The target is an integrating conjugative element protein of the PFL_4695 family from Pseudomonas borbori, and the starting design is a 77-residue helical minibinder. All structures and binding outcomes described here are computational predictions, not measurements.

Target sequence: MLPVSSALLSPGNIAPRALNMPGLRPFFLLGGDPRSLSWLRENAARLRAMGAVGLAVEVADSEALSRIRATAPDLVIVPVNGDDIAARLRISHYPVLVTATRLDQ

Starting design: NNKKKEEKRKQLEKLLKALKEIIKQIFEYVEDMEKEEGGEEGGEEREEEAELLIDLMADIAKAIVKEIREILEEESQ

Co-folded model of the target and the binder:
């Protein structure tokens, strides 16, 4: 399962975008990079409150995955190639939070 | 070894709970779509949005199932 790499995604900025997907469970994309970990730390309470599922789209090894999970231990975070999701959502960067009404950082 | 088994069990519980919630939300979405279809003429654009949502939720569910399978395969070894 590891390593996981996502050719279409890299760390970076995403402009906020409105979505209209009523029923979509909130989820977020991130990697093991310092930007993703800082973002996760800053947003952990928000992500927990909405029950968001985390998708770790760039994870080199099990220690990197453990480090991500330790930053927000009550969240479900699973490693996955994020290229299909990125194509469907037309995004190229993480970290990003996706909800039924919004896509932003 | 007991600590490792406990951590894997807790991880499995979280994954199963998340998977259950995703399936429930897909079901509720399909139910809501059936209500709207009866009340409004949506057309192909609404159908495309439904496919996008279902595909996104299915991709997330697939990732969760993969993690569950990895845990169970380690337990069988």
């Amino acid at each position: 399962m590891l390593p996981v790499s996502s050719a279409l995604l890299s760390p970076g900025n995403i402009a906020p975008r409105a979505l209209n997907m009523p029923g979509l469970r909130p989820f977020f994309l991130l990697g093991g990079d310092p930007r993703s970990l800082s973002w996760l730390r800053e947003n952990a309470a928000r992500l927990r409150a909405m029950g968001a599922v985390g998708l770790a789209v760039e994870v080199a090894d099990s220690e990197a995955l453990s480090r991500i999970r330790a930053t927000a231990p009550d969240l479900v975070i699973v490693p996955v190639n994020g290229d299909d999701i990125a194509a469907r959502l037309r995004i190229s960067h993480y970290p990003v939070l996706v909800t039924a009404t919004r896509l932003d950082q | 070894n007991n600590k490792k088994k406990e951590e894997k069990r807790k991880q499995l519980e979280k994954l199963l709970k998340a998977l259950k919630e995703i399936i429930k939300q897909i079901f509720e979405y399909v139910e809501d779509m059936e209500k709207e279809e009866g009340g409004e003429e949506g057309g192909e654009e609404r159908e495309e949005e439904a496919e996008l949502l279902i595909d996104l939720m299915a991709d997330i569910a697939k990732a969760i199932v993969k993690e569950i399978r990895e845990i169970l395969e380690e337990e069988s070894q």

The binder lays two helices against the target. On helix 1, Ala18 rests on target Val76, while Glu21, Ile22 and Gln25 gather around target Arg25. Helix 2 sets Leu52, Leu53, Leu56, Met57 and Ile60 on a largely hydrophobic surface that includes target Met21, Leu24, Phe27 and Ile85. Binder Asp55 and Asp59 form salt bridges with target Arg88, and binder Glu67 with target Arg69. Each variant is compared with the parent sequence, the best design up to that point. All substitutions are in the binder.

## Variant 1: Leu52Gln/Asp55Gln

On helix 2, Leu52 contacts target Met21 and Arg88, and Asp55 pairs with the same arginine. Changing both to glutamine is predicted to be neutral, and the parent stays. Gln52 only grazes Arg88, while Gln55 lies against it without a salt bridge, suggesting that neither original interaction is essential.

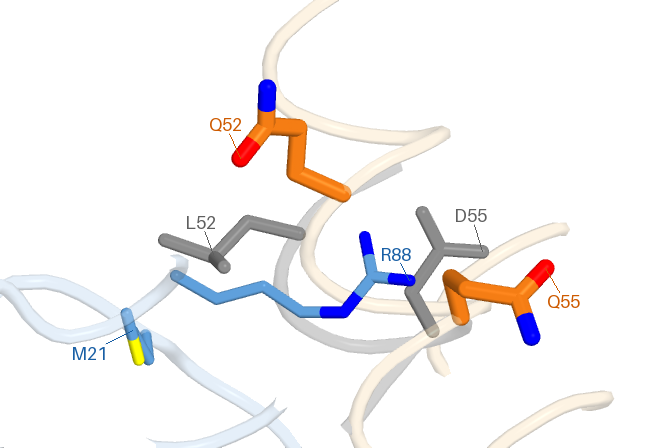
Leu52Gln/Asp55Gln beside target Met21 and Arg88, with old side chains in gray, new ones in orange and target residues in blue. The close-ups each come from a single predicted structure, whose polar contacts are dashed; the description keeps to bonds found in a majority of the models.

## Variant 2: Gln25Glu/Met57Lys

Gln25 lies against target Arg25, and Met57 against target Leu24 and Arg25. The variant is level with the parent by the score and is not kept. Glu25 gains a salt bridge to Arg25, and Lys57 hydrogen-bonds to the backbone of target Gly23. These polar gains may be offset by the loss of the methionine's packing.

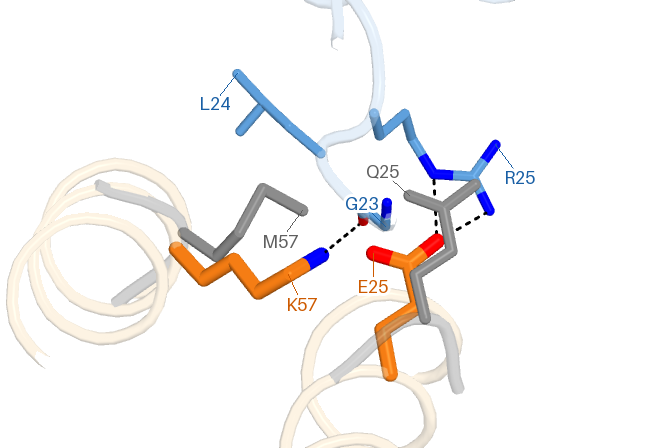
Gln25Glu/Met57Lys with target Gly23, Leu24 and Arg25.

## Variant 3: Lys14Leu/Ile60Trp

Lys14 donates a hydrogen bond to the backbone of target Pro73, and Ile60 sits on the strand residues Phe27 and Leu55 of the target. The pair is predicted to destabilize the complex severely. No reliable binding mode emerges. Tryptophan may be too large for the center of the interface, although its effect cannot be separated from that of Leu14.

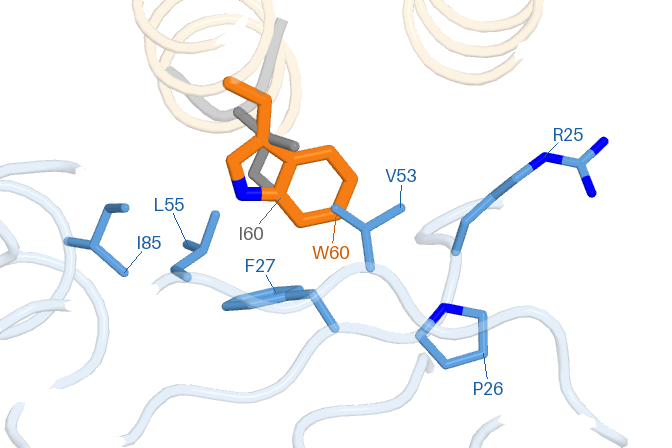
Ile60Trp among target residues including Phe27, Val53, Leu55 and Ile85.

## Variant 4: Gln25Glu/Met57Asn

Gln25 and Met57, which both touch target Arg25, are substituted again, this time with asparagine at 57. Predicted binding is essentially unchanged. Glu25 again forms its salt bridge, and Asn57 hydrogen-bonds to the backbone of target Gly23 and Arg25 while touching Leu24. The exposed backbone of this loop appears to accommodate a polar neighbor without rewarding it.

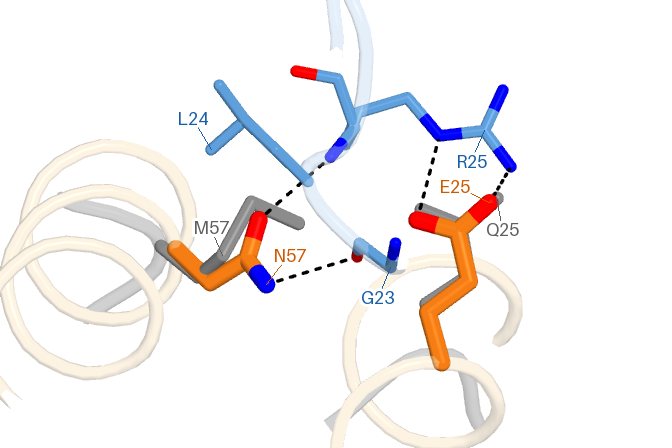
Gln25Glu/Met57Asn next to target Gly23, Leu24 and Arg25.

## Variant 5: Ala18Val/Leu56Arg

Ala18 faces target Val76, and Leu56 is surrounded by target Met21, Leu24, Ile85, Arg88 and Leu89. This combination is predicted to be strongly deleterious, and its placement on the target is uncertain. Arg56 would bring a positive charge into a hydrophobic pocket beside Arg88, a plausible cause, though the branched Val18 may add crowding.

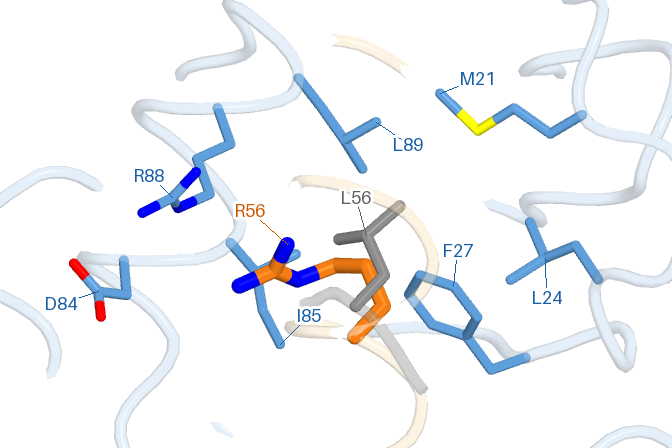
Leu56Arg with target Met21, Leu24, Ile85, Arg88 and Leu89.

## Variant 6: Met57Gln/Glu67Trp

Met57 touches target Leu24 and Arg25; farther along helix 2, Glu67 pairs with target Arg69 and contacts Val78. The variant is inferior by the score. Gln57 retains only Leu24, while Trp67 spreads over target Leu65, Arg69, Val78 and Pro79 without a salt bridge. Binder Leu53 also loses target Met21 and Gly23, so the bulky ring may be shifting the helix.

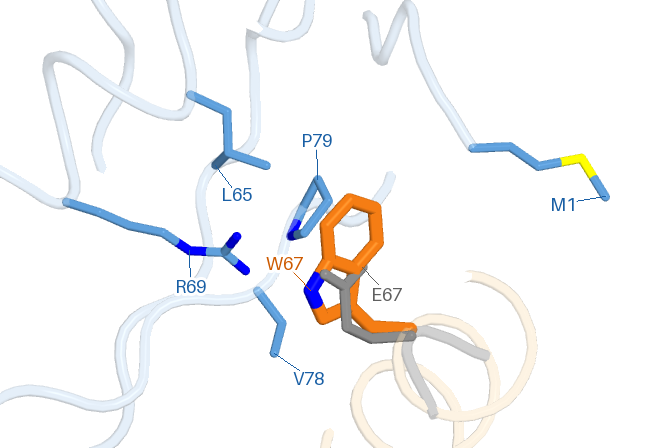
Glu67Trp near target Leu65, Arg69, Val78 and Pro79.

## Variant 7: Leu53Glu/Glu67Phe

Leu53 covers target Met21, Gly23 and Leu24, and Glu67 is the partner of target Arg69. Substituting both is expected neither to help nor to hurt. Glu53 keeps only Met21, and Phe67 settles on target Leu65, Val78 and Pro79. The new hydrophobic contact may roughly repay the lost salt bridge and loop packing.

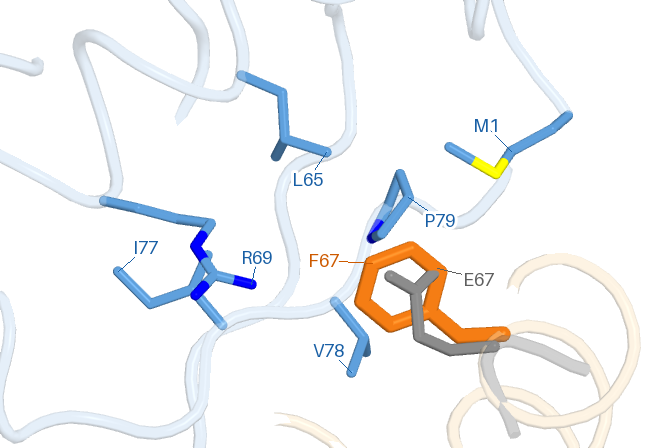
Leu53Glu/Glu67Phe, showing position 67 with target Leu65, Arg69, Val78 and Pro79.

## Variant 8: Leu52Asn/Leu56Phe

These leucines, a helical turn apart, share target Met21 and Arg88, and Leu56 also reaches Leu24, Ile85 and Leu89. The substitutions are predicted to diminish binding. Asn52 hydrogen-bonds to Arg88, while Phe56 keeps Met21, Arg88 and Leu89 but loses Leu24 and Ile85. Since a polar residue at 52 is tolerated in variant 1, poor fit of the flat ring is the likelier explanation.

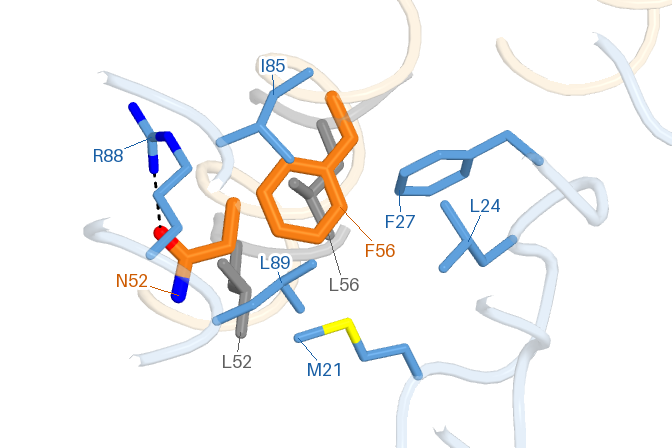
Leu52Asn/Leu56Phe with target Met21, Leu24, Ile85, Arg88 and Leu89.

## Variant 9: Leu15Ala/Ala63Gly

Leu15 makes only glancing contact with target Val76 and Val78, and Ala63 rests on target Val80. Shortening both is expected to hurt greatly, and the binder has no dependable position in the model. Glycine removes a methyl contact and favors helices poorly, while alanine at 15 may weaken the binder's own packing.

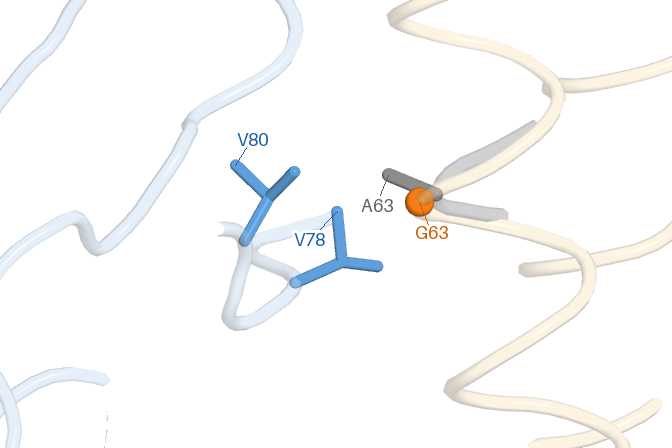
Ala63Gly near target Val78 and Val80, with the variant superimposed on the parent's pose.

## Variant 10: Leu53Ile/Met57Glu

Leu53 and Met57 together line the target loop from Met21 to Arg25. The change is predicted to be neutral. Ile53 keeps target Met21 and Leu24, and Glu57 touches Leu24 and hydrogen-bonds to the backbone of Arg25. With lysine also tolerated at 57, this position seems to have little charge preference.

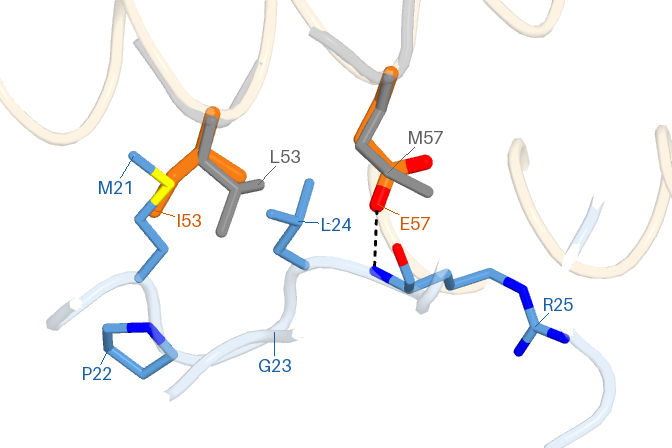
Leu53Ile/Met57Glu along the target loop from Met21 to Arg25.

## Variant 11: Leu15Phe/Glu67Trp

Leu15 lies just within reach of target Val76 and Val78, and Glu67 contacts Val78 and Arg69. With aromatics at both positions, the variant is far inferior by the score and yields no trustworthy pose. The rings may compete for room near Val78. Both variants that alter Leu15 fare badly, hinting at a structural role, but neither changes it alone.

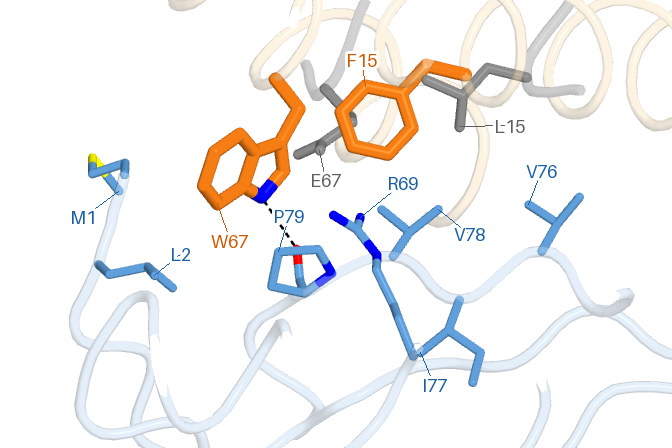
Leu15Phe/Glu67Trp with target Arg69, Val76, Val78 and Pro79.

## Variant 12: Gln11Leu/Lys14Met

Early in helix 1, Gln11 scarcely reaches target Arg69, and Lys14 hydrogen-bonds to the backbone of target Pro73. The pair is predicted to boost binding substantially, and this variant becomes the parent sequence. Leu11 now lies against Arg69, and Met14 extends over target Asp74, Leu75 and Val76. Nonpolar packing here probably outweighs an exposed hydrogen bond, though the share of each substitution is unknown.

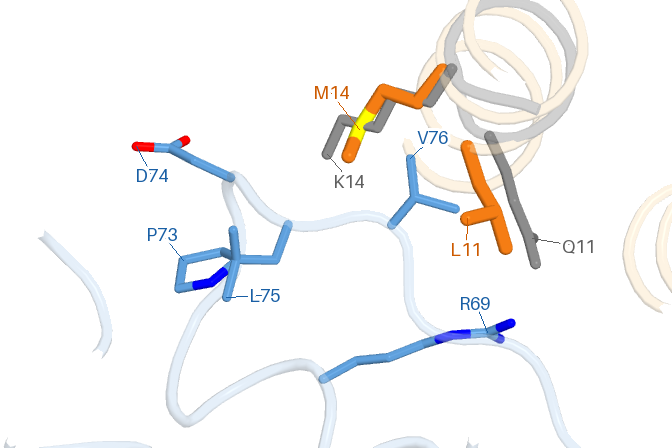
Gln11Leu/Lys14Met with target Arg69 and the Pro73 to Val76 loop.

## Variant 13: Glu21Arg/Leu52Phe

In the new parent, Glu21 forms a salt bridge with target Arg25, and Leu52 contacts target Met21 and Arg88. These substitutions are predicted to destabilize the complex markedly. Arg21 only brushes target Gly51 and Val53, and binder Ile22 loses Arg25. Phe52 adds target Leu89, but binder Leu56 loses Met21. Charge reversal beside Arg25 is a likely cause, and the larger ring may also disturb its neighbors.

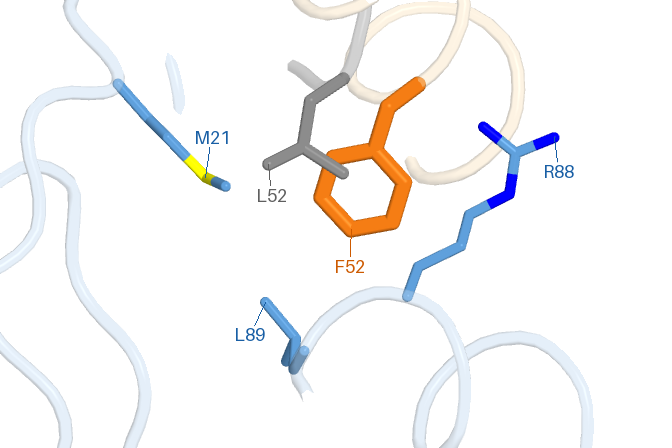
Leu52Phe with target Met21, Arg88 and Leu89.

## Variant 14: Ala18Lys/Leu52Asp

Ala18 sits on target Val76, and Leu52 spans target Met21 and Arg88. Introducing charges at both is predicted to be deleterious. Lys18 leaves Val76 for target Val53 and the backbone of Gly51, while Asp52 trades its packing for a salt bridge to Arg88. The new polar bonds apparently do not replace close hydrophobic fit, which also erodes at binder Ile22, Leu53 and Met57.

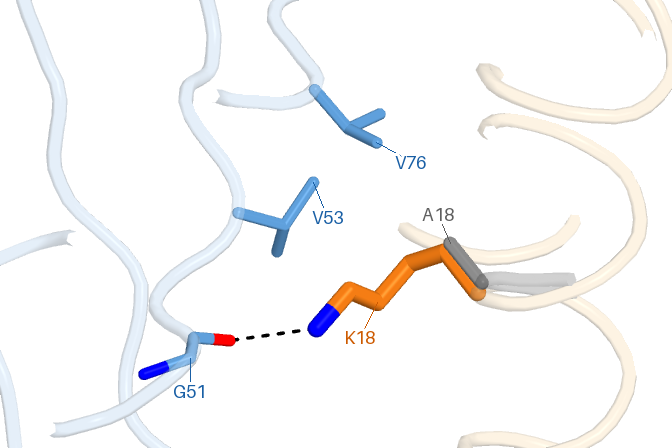
Ala18Lys near target Gly51, Val53 and Val76.

## Variant 15: Asn1Ser/Asp59Ile

Asn1, at the binder's amino terminus, has no persistent target contact; Asp59 lies on target Ile85 and pairs with Arg88. The variant is predicted to be beneficial and becomes the parent sequence. Ser1 likewise stays clear of the target, so Ile59 is the more probable source of the gain. It gives up the salt bridge but offers Ile85 a hydrophobic partner and removes a negative charge from the vicinity of target Asp84.

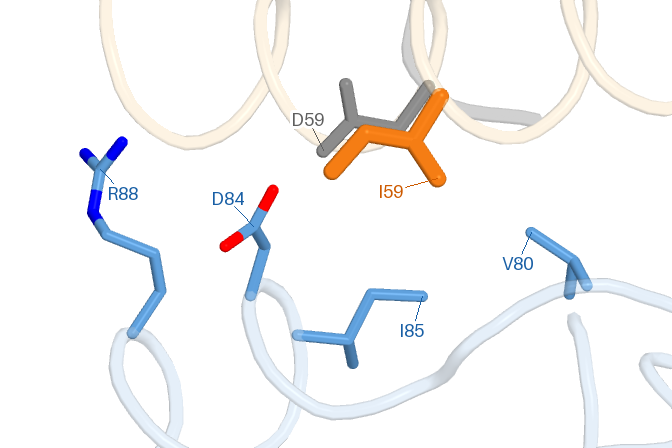
Asp59Ile with target Val80, Asp84, Ile85 and Arg88.

## Variant 16: Glu13Arg/Asp55Ala

Glu13 does not consistently touch the target, whereas Asp55 supplies the remaining salt bridge to target Arg88. The variant ties with the parent by the score and is not adopted. Arg13 stays out of the interface, and Ala55 still touches Arg88. As in variant 1, this ion pair seems dispensable, perhaps because water competes for it.

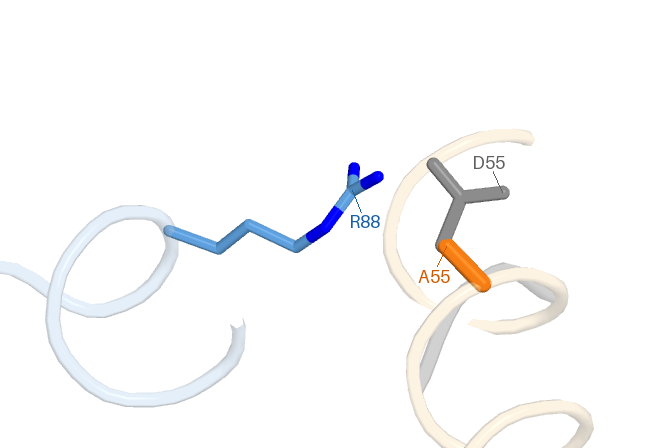
Asp55Ala beside target Arg88.

## Variant 17: Met57Asn/Ser76Ala

Met57 contacts target Leu24 and Arg25, while Ser76, at the end of helix 2, has no lasting target contact. The combination is expected to hurt. Asn57 again binds the backbone of target Gly23 and Arg25, and Ala76 remains off the interface. Binder Leu56 loses target Phe27, and binder Ile60 loses target Leu55. That second loss also occurs in the neutral variant 4, so the contacts do not clearly explain the decline.

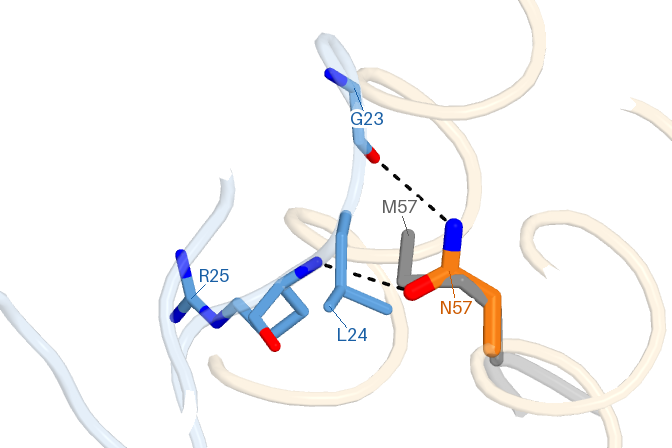
Met57Asn with target Gly23, Leu24 and Arg25.

## Variant 18: Leu53Ala/Met57Asn

Leu53 contacts target Met21, Gly23 and Leu24, and Met57 continues along the loop to Arg25. The pair leaves predicted binding about the same, and the parent stays. Ala53 still reaches Met21 and Leu24, and Asn57 repeats its backbone hydrogen bonds. Binder Tyr29 picks up target Pro22 and Gly23, and binder Glu49 hydrogen-bonds to target Asn20, possibly compensating for the smaller side chains.

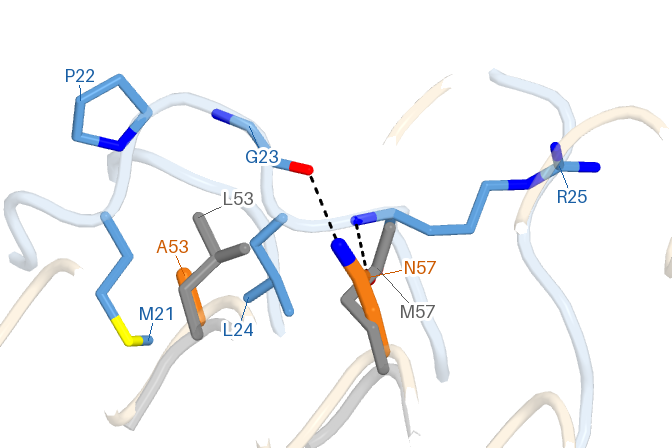
Leu53Ala/Met57Asn along target residues Met21 to Arg25.

## Final design and target preferences

The best design overall is variant 15, which carries Asn1Ser/Gln11Leu/Lys14Met/Asp59Ile. It is far superior to the starting design by the score, and its interface is modelled with confidence.

Final sequence: SNKKKEEKRKLLEMLLKALKEIIKQIFEYVEDMEKEEGGEEGGEEREEEAELLIDLMAIIAKAIVKEIREILEEESQ

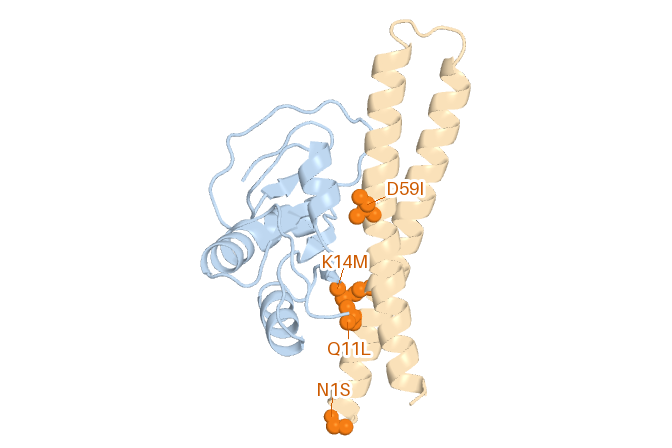
The final complex, with the target in pale blue, the binder in pale orange and side chains that differ from the start as orange spheres.

The predictions favor a closely fitted aliphatic core, with binder Leu56 and Ile60 covering target Met21, Leu24, Phe27, Val53, Leu55 and Ile85, and with small alanines at 18 and 63 facing target Val76 and Val80. They also favor extending the nonpolar surface through Leu11 against target Arg69, Met14 on the target's Asp74 to Val76 loop, and Ile59 on target Ile85.

Among the charged contacts, binder Glu21 opposite target Arg25 appears worth keeping, while the salt bridges to target Arg88 seem optional. Binder positions 25, 53, 55 and 57 generally accept alternatives without a predicted gain, and position 67 accommodates glutamate or phenylalanine.

Because substitutions come in pairs, individual liabilities are inferred. The predictions disfavor designs with arginine or phenylalanine at 56, tryptophan at 60 or 67, glycine at 63, larger residues at 18, a positive charge at 21, or a replacement for Leu15. Overall, they favor well-fitted nonpolar side chains over added bulk or extra polar bonds.